# Mutations in a minibinder against a Fusarium protein

The starting design is a 66-residue helical minibinder that rests mainly its second and third helices against a Fusarium transcription factor domain-containing protein. All structures and outcomes here are computed predictions, not experimental findings.

Starting design: MSLIERILKFLEETKDRTLREVFAALAKAAEERREAEEGSEEYEEASKRVRKYKNAFLYSWYIDQN

Target: MPETEPFLWRMITAEEERFRNQLSTFSARELHMCLQAVLIYMIMAMSESDTTDKGRATRLFETAELLGSRFLDIVGSYSKPEQEEPSLTWEDWIFAESRRRMSCLWLIISCVITIENGRSCADCGAMQNLPLPSSKMLWEARSLEEWQTEKTYSDMGIPVVTLGELVEAKANSTNPLHAHKLQAWEMGSDKMATMLDVAVEFVWGRVF

Predicted starting complex, target first:
Amino acid sequence: MPETEPFLWRMITAEEERFRNQLSTFSARELHMCLQAVLIYMIMAMSESDTTDKGRATRLFETAELLGSRFLDIVGSYSKPEQEEPSLTWEDWIFAESRRRMSCLWLIISCVITIENGRSCADCGAMQNLPLPSSKMLWEARSLEEWQTEKTYSDMGIPVVTLGELVEAKANSTNPLHAHKLQAWEMGSDKMATMLDVAVEFVWGRVF
Amino acid sequence: MSLIERILKFLEETKDRTLREVFAALAKAAEERREAEEGSEEYEEASKRVRKYKNAFLYSWYIDQN
């Protein structure tokens, strides 16, 4: 830990303690906001050293686990494909989509750690059901009308919806149906989708 | 240094590379570090590249969020 930032980390530790102390009083939306903060703190911890600080990273993962477990107690799941729990409103969709994107970011972080320390097969099979982020056209919609139009297009298609489906489509790209799904994925890809593609490719390889 | 200033520094250092190129450079630097002897000049140079590319990759999503 660089001496020039001990105050910042004391503040982060205090906030982690607050999250833990108020765990039972948070709404699902508040728990999600806390998880977003913990994700940022994890990225900061990784950025401050040539190797991940195991003690600080471990505490942050433990805090994320507590928050996630409480979320599961209230909601029943952290993230699901839209098809399994269709959103009724744009606001509900935004909340569901932000949760899907958060799950993807945690996977991306895990992949970076894996590459930094050497490849590991431990996580390969467990993430096949990870819901993928939706297209940038949906995520970046600026009005209900724009979102509704894009949602209608999305609902009429046969997109890849999980990481396992994406990997399968990539492995079978000469099949016209899979090629079509990949084209749609690529057309709708934003920064996060690109990061996920790259991270997964290097950790699990194209055959996965 | 503020979070935004850190992000701008790392993005400037990698501005000529795609995300795939950044991640590939990270993987290569990490492998070079693992093959180098701790305390050697090679180990320290590889470690600097690991930090550089790791930060450039991880902070990319934060800019996109804002």

Binder Phe23, Phe57, Leu58 and Trp61 cover a hydrophobic target surface that includes Val112, Ile115 and Met195, while binder Arg33 and Lys54 pair with target Glu116. Below, mutated residues belong to the binder and their contact partners to the target.

## 1. p.Arg33His and p.Tyr59Ile

Arg33 forms a salt bridge with Glu116; Tyr59 touches Ile43 and hydrogen-bonds to Ser47. The mutant is predicted to weaken binding. His33 makes no lasting contact and Ile59 only touches Ser47, so either loss could be responsible.

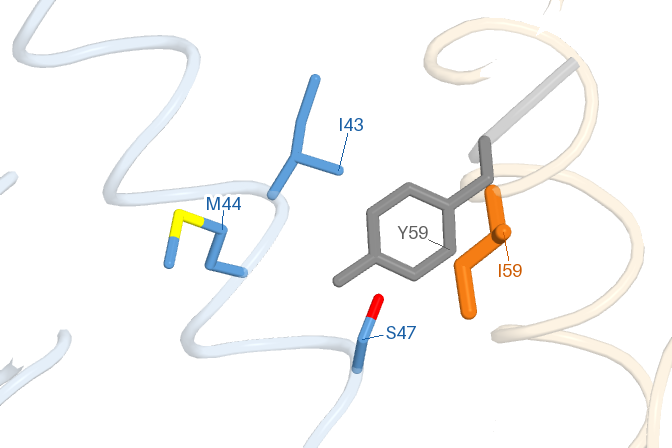
p.Tyr59Ile, with the old side chain gray, the new one orange, and target Ile43, Met44 and Ser47 blue. Here and below, any dashes link polar atoms that lie close in one sampled model; the text counts only contacts that most of the models share.

## 2. p.Leu26Phe and p.Lys54Arg

Leu26 grazes Val112 and Ile115; Lys54 engages Met46, Ser49, Val112 and Glu116. This pair is expected to enhance affinity, and the mutant becomes the working design. Phe26 lies against Val112, Ile115 and Glu116, probably filling space that leucine leaves open, while Arg54 adds Thr52.

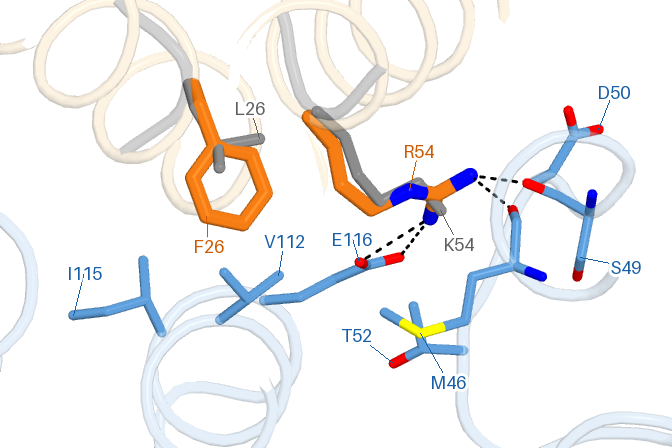
p.Leu26Phe and p.Lys54Arg with target Thr52, Val112, Ile115 and Glu116.

## 3. p.Arg51Leu, p.Arg54Lys and p.Trp61Phe

Arg51 pairs with Asp50, Arg54 pairs with Glu116, and Trp61 spans Ile40, Ile43, Leu105, Met192 and Met195. Predicted affinity is essentially unchanged, and the working design stays. Leu51 loses the salt bridge, but Lys54 retains Glu116 and Phe61 retains Leu105 and the methionines, apparently preserving what matters.

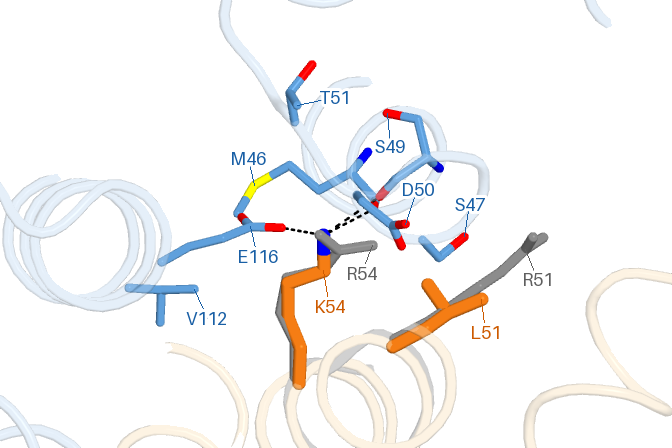
p.Arg51Leu and p.Arg54Lys with target Asp50 and Glu116.

## 4. p.Phe26His, p.Arg34Tyr and p.Trp61Tyr

Phe26 covers Val112 and Ile115, Arg34 hydrogen-bonds to the backbone of Ile115 and Glu116, and Trp61 occupies the patch around Leu105. Binding is predicted to weaken greatly. Although His26 gains a hydrogen bond to Glu116, Tyr34 disengages and Tyr61 keeps only Met192 and Met195. Lost backbone bonds and reduced hydrophobic coverage probably outweigh the gain.

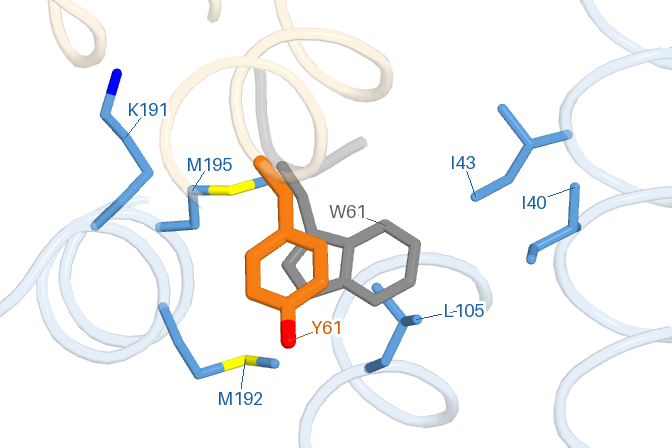
p.Trp61Tyr with target Leu105, Met192 and Met195.

## 5. p.Leu11Phe, p.Tyr43Trp and p.Arg54Lys

Leu11 and Tyr43 lack stable target contacts, whereas Arg54 reaches Thr52 and Glu116. Expected affinity stays about level, so none is kept. Both new aromatics remain off the interface, and Lys54 preserves the salt bridge. This tolerance of lysine suggests that Phe26 supplies most of mutant 2's gain.

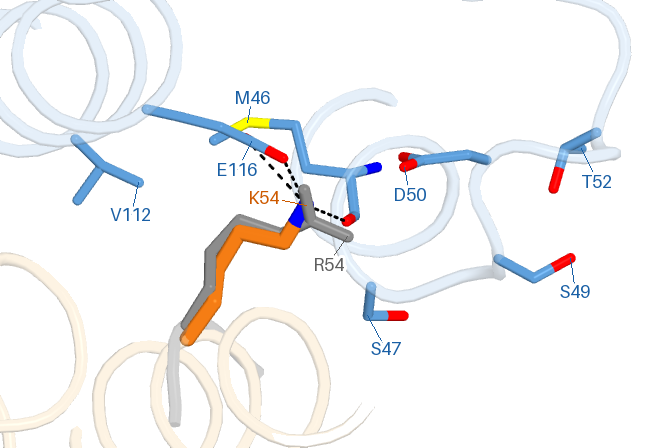
p.Arg54Lys with target Met46, Thr52 and Glu116.

## 6. p.Ala27Leu, p.Arg51Lys and p.Phe57Leu

Ala27 touches Phe202, Arg51 pairs with Asp50, and Phe57 contacts Val112, Met195 and Val198. These mutations are expected to reduce affinity sharply. Lys51 keeps its pairing, but Leu57 retains only Met195. Leu27 reaches Ile115 while binder Phe23 loses it, suggesting crowding, and binder Arg33 loses its salt bridge.

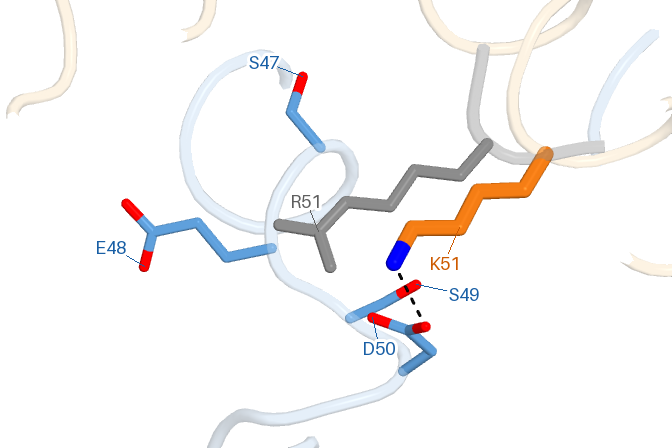
p.Arg51Lys with target Ser49 and Asp50.

## 7. p.Arg33Glu and p.Arg34Thr

Both arginines engage Glu116, through its side chain and backbone respectively. Replacing them is predicted to weaken binding. Glu33 only skims Glu116, plausibly because like charges repel, and Thr34 seems too short to reach the target backbone.

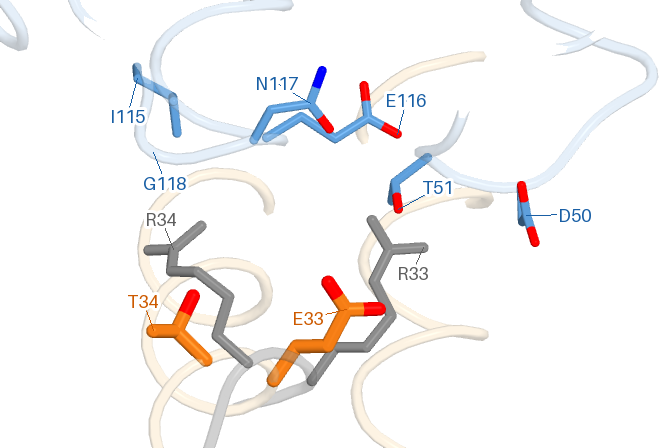
p.Arg33Glu and p.Arg34Thr with target Asp50, Ile115 and Glu116.

## 8. p.Tyr59Phe and p.Asp64Glu

Tyr59 hydrogen-bonds to Ser47, and Asp64 touches Lys191. Predicted binding is comparable, leaving the working design in place. Phe59 still contacts Ile43 and Ser47, suggesting that the tyrosine hydroxyl is dispensable. Glu64 keeps Lys191 but approaches the similarly charged Glu140.

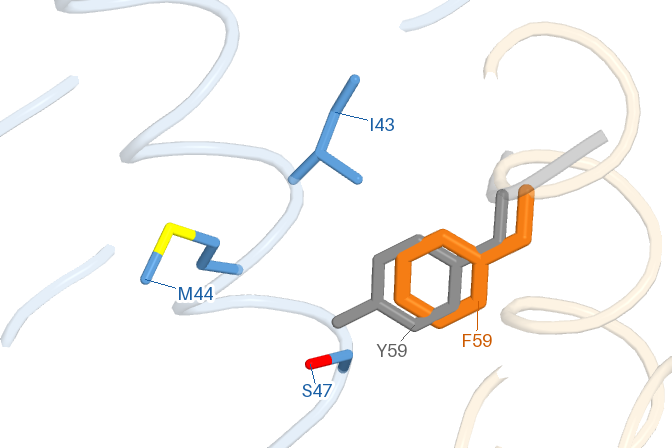
p.Tyr59Phe with target Ile43 and Ser47.

## 9. p.Arg51Gln and p.Phe57Leu

Arg51 pairs with Asp50, while Phe57 sits among Val112, Met195 and Val198. Reduced affinity is expected. Gln51 hydrogen-bonds to Asp50 and the Ser47 backbone, but Leu57 hardly reaches Met195. Because mutant 3 tolerates losing the Asp50 salt bridge, the missing ring is the likelier cause.

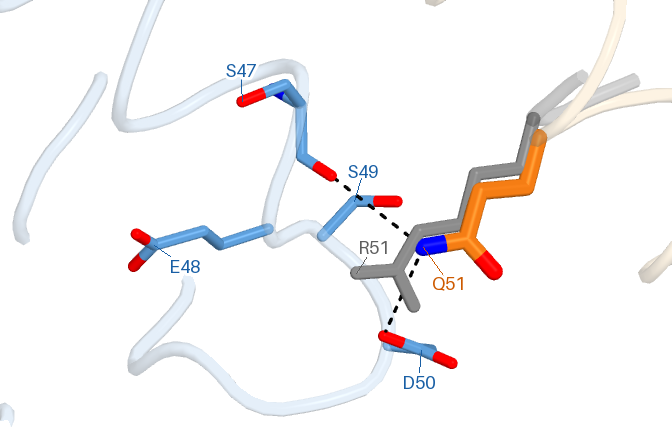
p.Arg51Gln with target Ser47 and Asp50.

## 10. p.Arg20His, p.Arg34Ser and p.Tyr59Arg

Arg20 pairs with Glu201, Arg34 holds the backbone of Ile115 and Glu116, and Tyr59 meets Ile43 and Ser47. The combination is predicted to weaken binding substantially. His20 trades the salt bridge for a hydrogen bond, Ser34 loses contact, and Arg59 leaves Ile43. Each change may contribute.

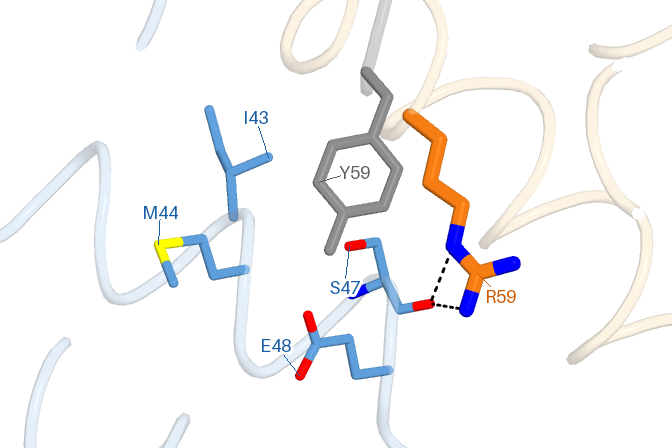
p.Tyr59Arg with target Ile43 and Ser47.

## 11. p.Arg34Ala, p.Asn55His and p.Phe57Lys

Arg34 and Asn55 bond to the target backbone around Glu116 and Ser47 respectively; Phe57 covers Val112, Met195 and Val198. A large reduction in affinity is expected. The mutant cannot be placed reliably on the target, so contacts offer no explanation, though burying lysine among hydrophobic residues is generally costly.

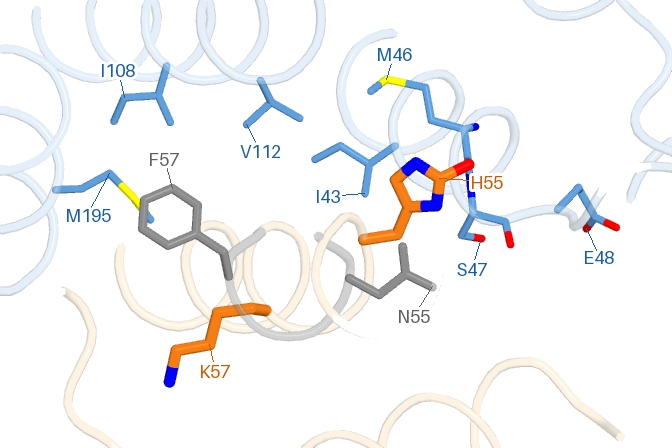
p.Asn55His and p.Phe57Lys with target Ser47, Val112 and Met195.

## 12. p.Phe23Met, p.Phe26Ile and p.Trp61Val

Phe23 contacts Ile115, Val198, Ala199 and Phe202, Phe26 adjoins Val112, and Trp61 reaches Leu105. The prediction is weaker binding. Met23 loses Ala199, Ile26 merely brushes Ile115, and Val61 keeps only Ile43 and Met195. Together, the smaller side chains probably underfill the interface.

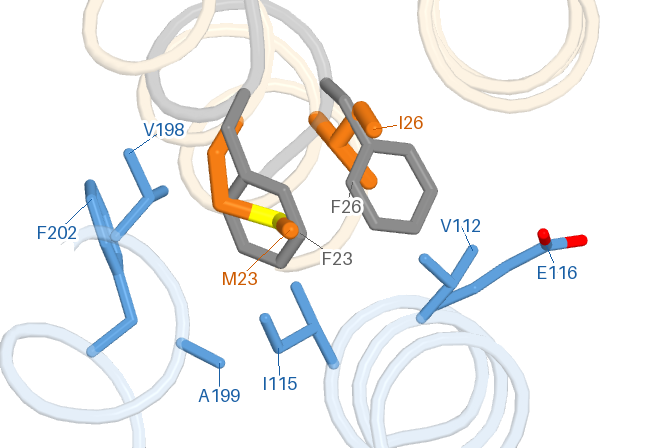
p.Phe23Met and p.Phe26Ile with target Val112, Ile115 and Phe202.

## 13. p.Arg51Leu, p.Asn55Ser and p.Tyr59Trp

Arg51 pairs with Asp50, while Asn55 and Tyr59 hydrogen-bond to Ser47. This mutant is predicted to strengthen binding greatly and becomes the working design. Trp59 spreads across Ile40, Ile43 and Met44 while still bonding to Ser47. Leu51 contacts Met1, Ser47 and Asp50, and Ser55 makes little contact. Binder Leu3 and Arg6 now also reach target Ser47. Broader hydrophobic coverage, perhaps accommodated by the small serine, may explain the gain, but no mutation is isolated.

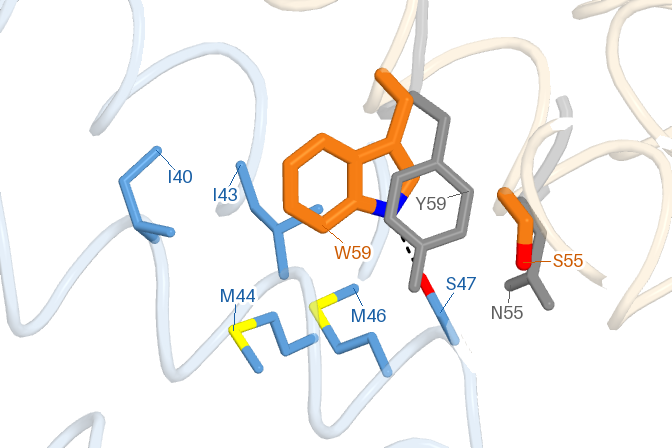
p.Asn55Ser and p.Tyr59Trp with target Ile40, Ile43, Met44 and Ser47.

## 14. p.Ser55Tyr and p.Trp59Phe

Ser55 lightly touches Met46 and Ser47; Trp59 extends from Ile40 to Ser47. The pair is expected to reduce affinity. Tyr55 gains Ile43 and a Met44 backbone bond, but Phe59 loses Ile40 and the Ser47 bond. Binder Leu3 and Arg6 also lose target Ser47, possibly displaced by the tyrosine.

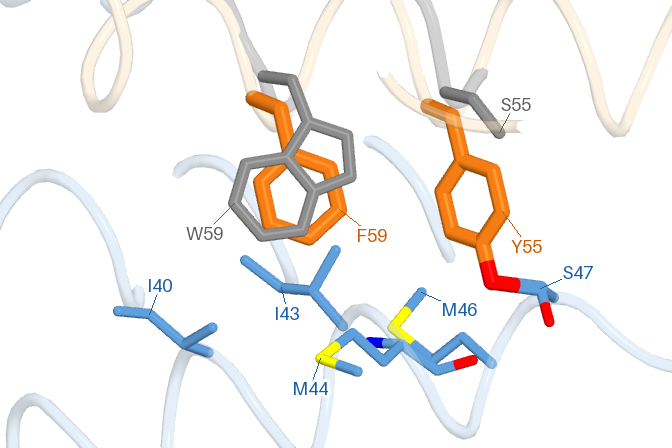
p.Ser55Tyr and p.Trp59Phe with target Ile40, Met44 and Ser47.

## 15. p.Phe23Met, p.Ala30Trp and p.Ser55His

Phe23 lies against Ile115 and Phe202, Ala30 against Glu116, and Ser55 near Ser47. Much weaker binding is predicted. No dependable bound structure emerges, so crowding by Trp30 is only a conjecture.

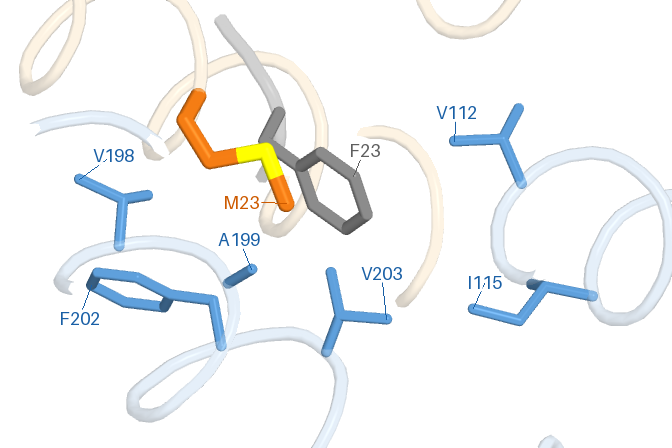
p.Phe23Met with target Ile115, Val198 and Phe202.

## Final design and target preferences

The best design is mutant 13, carrying p.Leu26Phe, p.Arg51Leu, p.Lys54Arg, p.Asn55Ser and p.Tyr59Trp. Its interface is confidently modelled, and its predicted binding is far stronger than the starting design's.

Final sequence: MSLIERILKFLEETKDRTLREVFAAFAKAAEERREAEEGSEEYEEASKRVLKYRSAFLWSWYIDQN

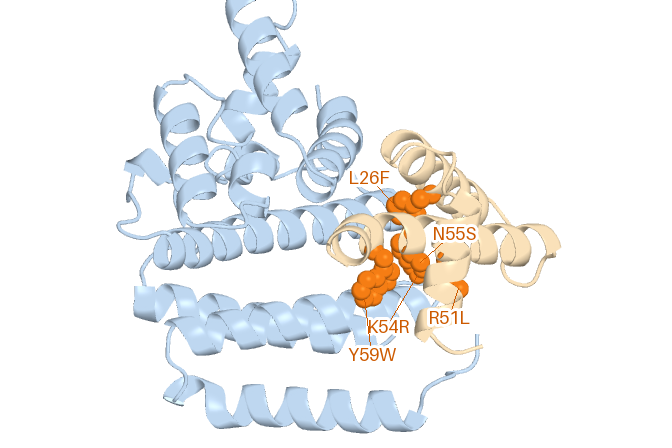
The final complex, with the target pale blue, the binder pale orange and mutated side chains as orange spheres.

The predictions favor aromatic residues at binder positions 23, 26, 57 and 61 over the target's hydrophobic helices, and Trp59, combined with Leu51 and a small Ser55, along target Ile40 to Asp50. Around target Glu116, they favor long, positive binder side chains: Arg33, Arg34, and arginine or lysine at 54.

They disfavor replacing the central rings with smaller nonaromatic or charged side chains, removing binder Arg34, and placing an acid beside target Glu116. Added bulk at binder positions 27, 30 and 55 also looks risky. Because every mutant combines mutations, these single-position preferences remain inferences.